Side-Chain Swaps in a Minibinder Directed at KhpA

The target was the bacterial RNA-binding protein KhpA, modelled with this sequence: MKELIEYIAASLVDDPTQVRVRQEWVGGKARLELWVAKEDMGRIIGKSGRVANAMRVLLRVAAAREGKQATLDVMEPR

The starting design was an 85-residue minibinder: DTEEEIIKAMNNIFKLIVKAFKKGAKGDVKEDLDDIEELFEYLTKVYLKRIKNDKKKAKEALKNFKKLFKIFLEAVLELFEMSKQ

Here is the predicted structure of the unmutated complex.
Amino acid sequence: MKELIEYIAASLVDDPTQVRVRQEWVGGKARLELWVAKEDMGRIIGKSGRVANAMRVLLRVAAAREGKQATLDVMEPR
Amino acid sequence: DTEEEIIKAMNNIFKLIVKAFKKGAKGDVKEDLDDIEELFEYLTKVYLKRIKNDKKKAKEALKNFKKLFKIFLEAVLELFEMSKQ
Repeated sequence: MKELIEYIAASLVDDPTQVRVRQEWVGGKARLELWVAKEDMGRIIGKSGRVANAMRVLLRVAAAREGKQATLDVMEPR
Repeated sequence: DTEEEIIKAMNNIFKLIVKAFKKGAKGDVKEDLDDIEELFEYLTKVYLKRIKNDKKKAKEALKNFKKLFKIFLEAVLELFEMSKQ
């Protein structure tokens, strides 16, 4: 799950060295947090949030194959 | 070049698969399929650009793109199955 989001985000951004994913377990569900460079936020969110939504769909499918639930949050840049 | 042709063909095949599954899908699933297709097309453009910029990495790029194709195809199939429930 974490590696999936890292792989896709690194492919999408201009600066893959700032891509960071943190996975937490909250009540038996995975919560993935994604950071990218400030300049890359538009690429990760996409028009009307469609890129972020696509990544959420992919994560949901990957989690379901493991019998898990997962959510993705794109975090605010620092 | 052979790697570029394969990547372009895989993208075209993916578009046909998505189109076929969208005909059988319901509202919200159609939107998810559209988002998945848009992301896959964007990734296709990224990988074609990588090969154009550095032909020595073409085989690695194709290998990685095949992994993406499998991931995206599995997601399309799962979304369709979920729409039937």

The binder lay with its second and third helices against a helical face of KhpA. Its Ile36, Leu39, Tyr42, Leu43, Phe72 and Leu79 covered a nonpolar patch that included target Leu12, Ala54, Val57 and Leu58, while its Asp32, Asp35 and Glu38 paired with target arginines. All structures and binding changes described here were computed, not measured. Each mutant carried swaps in the binder and was compared with the parent sequence, the best design up to that point.

1. Lys67Glu reversed the charge of a third-helix residue that grazed target Tyr7. Predicted binding was essentially unchanged, and the parent sequence was kept. The glutamate made no lasting contact with KhpA, suggesting that the lysine had contributed little.

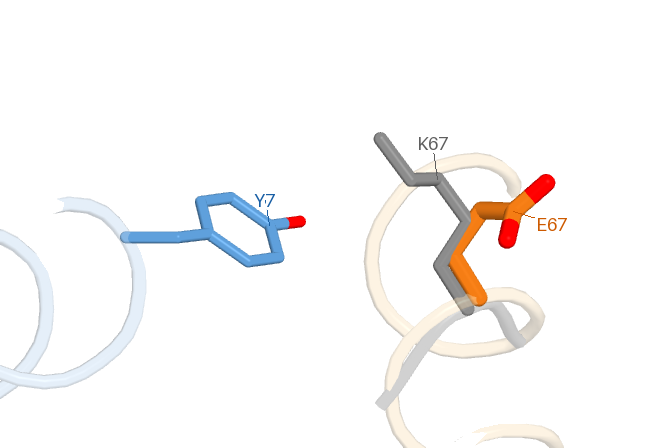
Lys67Glu beside target Tyr7, with the old side chain in gray, the new one in orange and the target in blue. In every panel, a dashed line is a polar contact in that particular model; a bond that most other predictions lack is treated as absent in the text.

2. Glu74Asp shortened a third-helix side chain that just reached target Arg65. The mutant's computed binding was on par with that of the parent sequence, which remained in place. Aspartate lost the contact, which had apparently been too slight to matter.

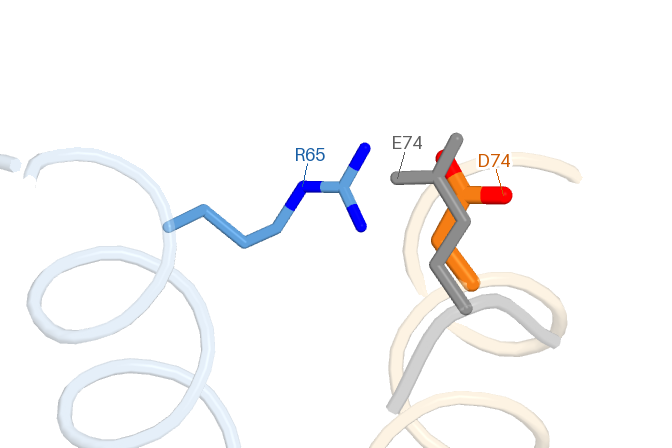
Glu74Asp beside target Arg65.

3. Asp34Asn + Lys67Ile replaced residues that brushed target Arg50 and Tyr7, respectively. With both present, the binder's grip was expected to stay about the same, and neither was retained. Asn34 remained marginal, while Ile67 settled against Tyr7, a nonpolar contact that brought no evident benefit.

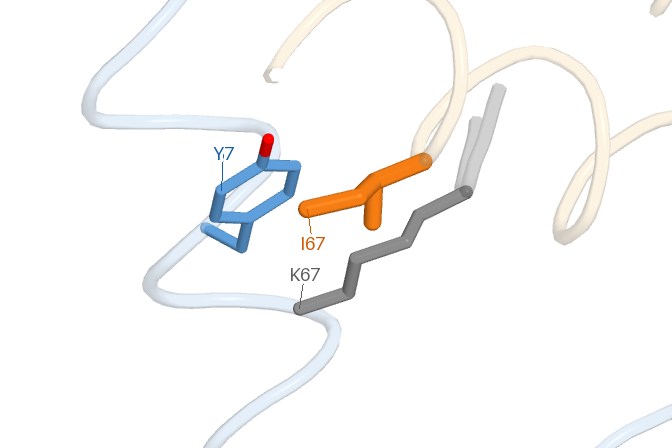
Lys67Ile beside target Tyr7.

4. Asp35Leu removed a second-helix carboxylate that formed a salt bridge with target Arg50, hydrogen-bonded to Asn53 and rested against Ala54. The prediction placed this mutant far above the parent sequence, and it became the new parent. Leucine lay against the same target residues without the polar bonds. Burying a carboxylate costs favorable interactions with water, so a nonpolar side chain probably better suited this spot beside the alanine and the arginine's hydrocarbon stem.

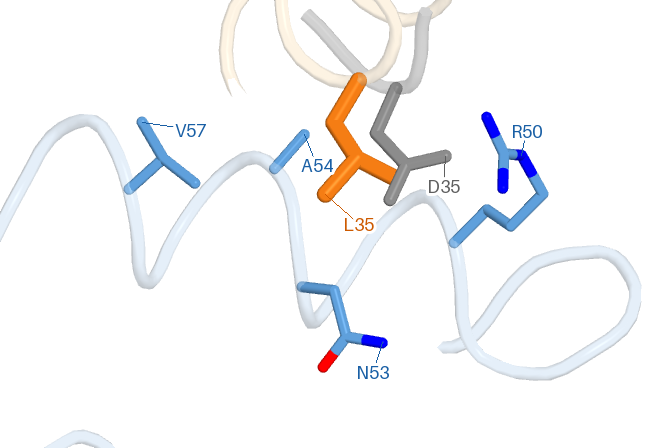
Asp35Leu among target Arg50, Asn53, Ala54 and Val57.

5. Leu43Phe + Leu79Lys changed a second-helix leucine touching target Ser11 and Leu12 and a third-helix leucine touching target Val57 and Val61. The modelled complex was much less stable, and both swaps were dropped. Phe43 also reached target Ile8, but binder Tyr47 lost its hydrogen bond and packing with Ser11, and Lys79 kept only Val61. Crowding by the ring, a charge on the nonpolar patch, or both could have been responsible.

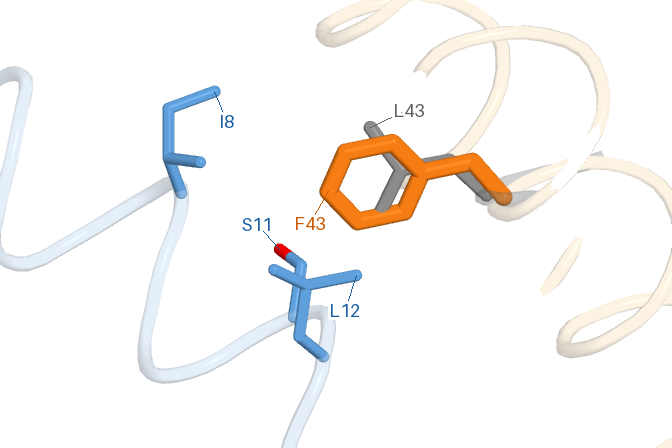
Leu43Phe among target Ile8, Ser11 and Leu12.

6. Asp34Ser + Tyr42Val altered second-helix residues that skimmed target Arg50 and leaned on target Leu12, respectively. Binding was predicted to be little changed, so the parent sequence stood. Ser34 had no persistent target contact, and Val42 only just reached Leu12. The ring seemed dispensable, perhaps because binder Leu39 and Leu43 also covered that leucine.

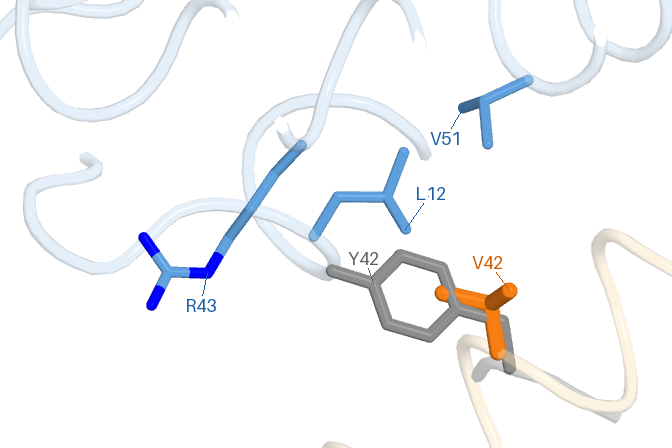
Tyr42Val with target Leu12, Arg43 and Val51.

7. Leu39Arg + Phe72Tyr changed a leucine seated on target Leu12 and Ala54 and a phenylalanine seated on target Ile8 and Leu58. Predicted binding was far worse than that of the parent sequence, and the mutant was discarded. It could not be placed reliably on KhpA, so its contacts were unknown. Both swaps brought polar groups to the nonpolar center, a plausible cause, though their effects could not be separated.

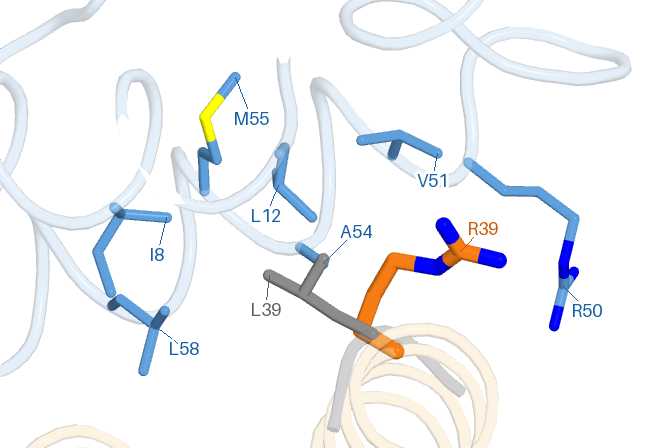
Leu39Arg with target Ile8, Leu12, Arg50, Val51, Ala54, Met55 and Leu58.

8. Leu68Trp + Ile71Met replaced third-helix residues that both lay against target Tyr7, with Ile71 also touching target Leu4. Together they were expected to loosen the binder's hold, and they were not kept. Trp68 spread across target Tyr7, Ile8 and Ser11, while Met71 retained only Leu4. Binder Tyr42 gained target Val51, but binder Leu43 and Tyr47 lost Ser11, including the hydrogen bond. The bulky indole may have displaced them, although the methionine could also have contributed.

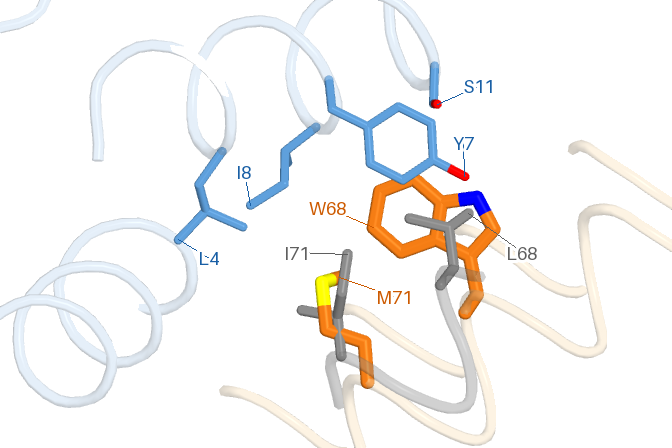
Leu68Trp + Ile71Met with target Leu4, Tyr7, Ile8 and Ser11.

9. Val46Ile + Ala75Leu enlarged a second-helix residue that grazed target Ser11 and a third-helix residue that scarcely reached target Leu58 and Val61. The mutant ranked above the parent sequence in predicted binding and replaced it. Ile46 met target Leu12, and Leu75 fitted among target Leu4, Leu58, Val61 and Ala62. Binder Tyr42 and Met82 gained target Val51 and Ala64, respectively, while binder Ile71 and Leu79 lost Leu4 and Val57. Filling spare space probably helped, but neither swap was tested alone.

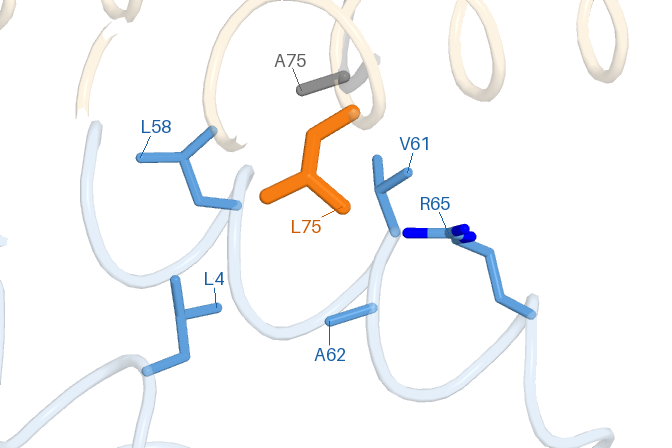
Ala75Leu among target Leu4, Leu58, Val61, Ala62 and Arg65.

10. Leu68Tyr + Leu79Trp put aromatic rings in place of leucines touching target Tyr7 and Val61, respectively. The computed complex was far less stable, and the parent sequence was retained. Tyr68 lay against target Tyr7, Ile8 and Ser11, hydrogen-bonding to Ser11 and the Tyr7 backbone, while Trp79 touched target Arg60 and Val61. However, binder Leu43 lost Ser11 and binder Phe72 lost Ile8. As in mutant 8, added bulk may have disturbed neighboring contacts.

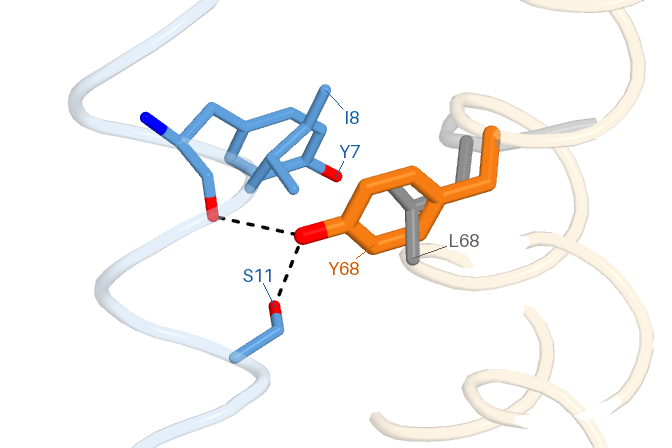
Leu68Tyr with target Tyr7, Ile8 and Ser11.

11. Asp32Glu lengthened a second-helix residue that rested on target Val57 and formed a salt bridge with target Arg60. Binding was modelled as about the same, and the swap was not adopted. Glutamate preserved both interactions, suggesting that either acid could span the gap.

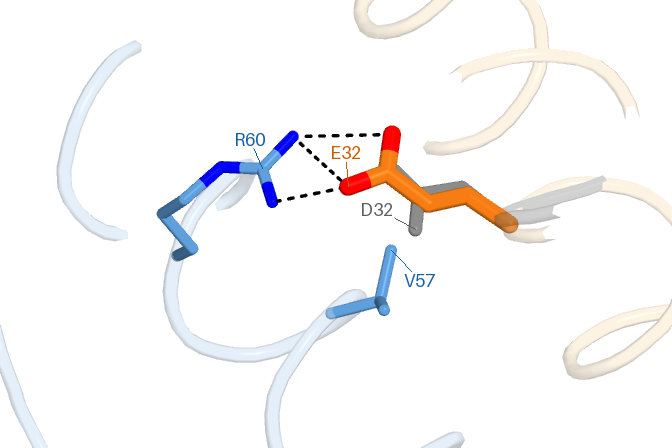
Asp32Glu beside target Val57 and Arg60.

12. Lys55Pro changed a loop residue with no sustained target contact. Predicted binding roughly matched that of the parent sequence, which was kept. Proline restricts the backbone, but this loop, still clear of KhpA, apparently accommodated it.

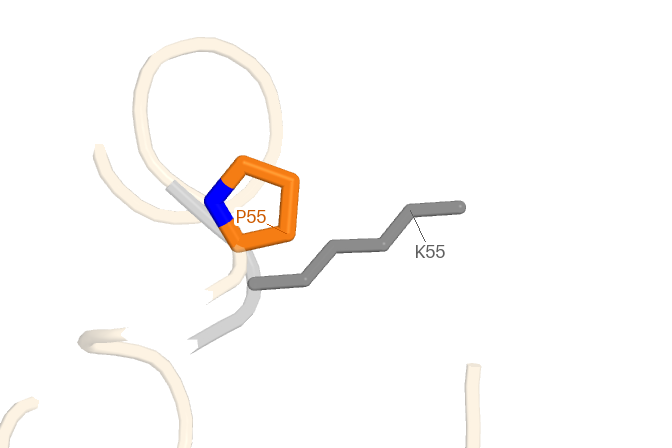
Lys55Pro, with no target residue near enough to be drawn.

13. Leu35His + Arg50Met replaced the leucine lying against target Arg50, Asn53 and Ala54, along with the binder's own Arg50, a second-helix residue hydrogen-bonded to the backbone of target Ser11. The binder's hold was predicted to loosen greatly, and both swaps were set aside. His35 retained only Ala54, and Met50 made no stable target contact. Poorer packing by the polar ring and the missing hydrogen bond were both plausible causes.

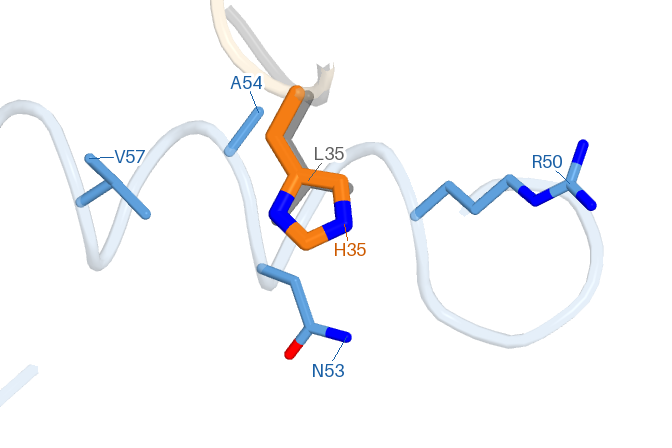
Leu35His among target Arg50, Asn53, Ala54 and Val57.

14. Asp1Ser + Leu75Lys changed the N-terminal residue, which had no regular target contact, and the leucine among target Leu4, Leu58, Val61 and Ala62. The prediction put this mutant ahead of the parent sequence, and both swaps were carried forward. Ser1 stayed off the interface, while Lys75 lost Leu4 but kept the others, presumably through its hydrocarbon stem. Binder Arg50 gained a hydrogen bond to the backbone of target Val13, binder Leu68 reached target Ser11, and binder Glu78 replaced Glu74 in a salt bridge with target Arg65. These shifts may have helped, but the contacts did not show which swap was responsible.

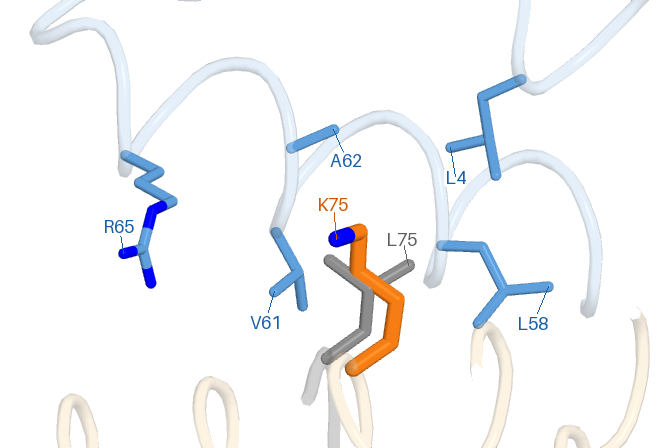
Leu75Lys among target Leu4, Leu58, Val61, Ala62 and Arg65.

15. Glu78Trp replaced the third-helix glutamate that lay against target Arg65 and paired with its charge. The modelled complex was about equally stable, so the parent sequence stayed. Trp78 contacted target Val61 and Arg65, and binder Lys75 reached target Leu4. The added packing may have offset the lost salt bridge.

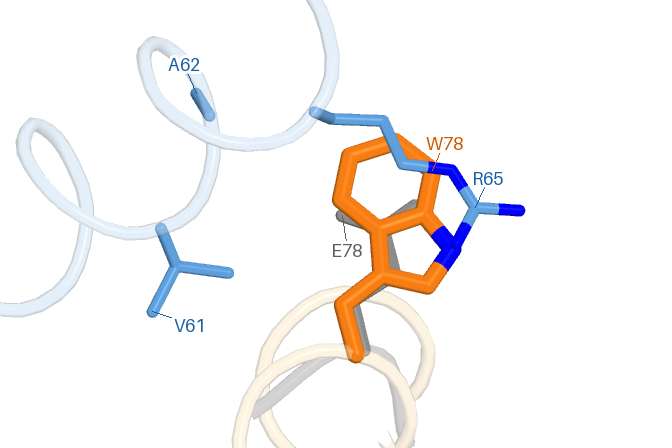
Glu78Trp with target Val61, Ala62 and Arg65.

16. Asp32Glu was made again in the current parent sequence, where the aspartate still met target Val57 and Arg60. Predicted binding was essentially unchanged, and the swap was left out. Glutamate kept the packing and the salt bridge, again suggesting that the acid's length mattered little.

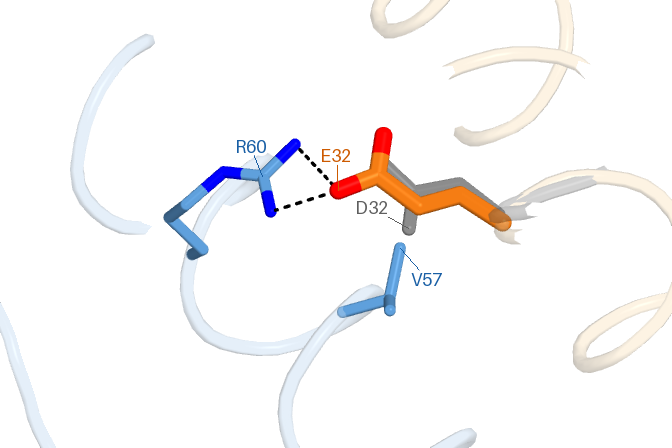
Asp32Glu with target Val57 and Arg60.

The best design was mutant 14, which differed from the start by Asp1Ser + Asp35Leu + Val46Ile + Ala75Lys. It was predicted to bind far better than the starting design, with a confidently modelled interface. Its sequence was: STEEEIIKAMNNIFKLIVKAFKKGAKGDVKEDLDLIEELFEYLTKIYLKRIKNDKKKAKEALKNFKKLFKIFLEKVLELFEMSKQ

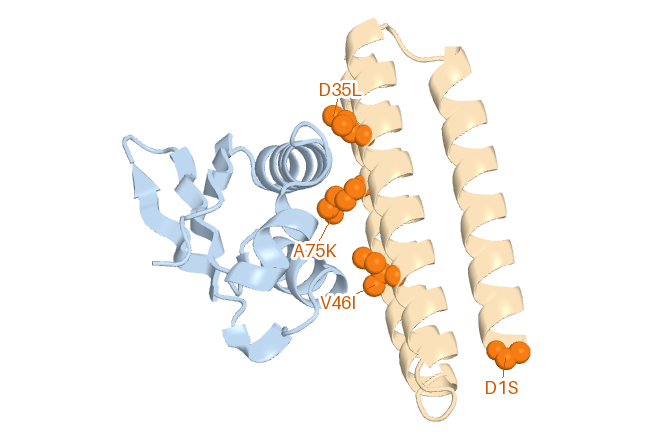
The final complex, with KhpA in pale blue, the binder in pale orange and the side chains that differ from the start as orange spheres.

The predictions favored a close-fitting nonpolar center, with binder Ile36, Leu39, Leu43, Ile46 and Phe72 covering target Ile8, Leu12, Ala54, Val57 and Leu58. The clearest preference was for leucine over aspartate at binder position 35, beside target Ala54. At binder position 75, the better designs had a long side chain, leucine or lysine, against target Leu58, Val61 and Ala62.

Around this center, the favored design kept binder Tyr47 hydrogen-bonded to target Ser11 and binder Arg50 to the nearby backbone. Its acidic residues faced target Arg50, Arg60 and Arg65, although either acid served at binder position 32 and tryptophan was tolerated at 78. Binder positions 34, 42, 55, 67 and 74 accepted the swaps tried.

The predictions argued against polar groups at binder positions 39 and 72, aromatic rings at 43 and 68, lysine or tryptophan at 79, and histidine at 35 combined with loss of the binder's Arg50. These cautions all came from paired swaps, so none could be pinned on one residue. Overall, the models favored filling gaps on KhpA's nonpolar face without crowding the existing contacts, especially those around target Ser11.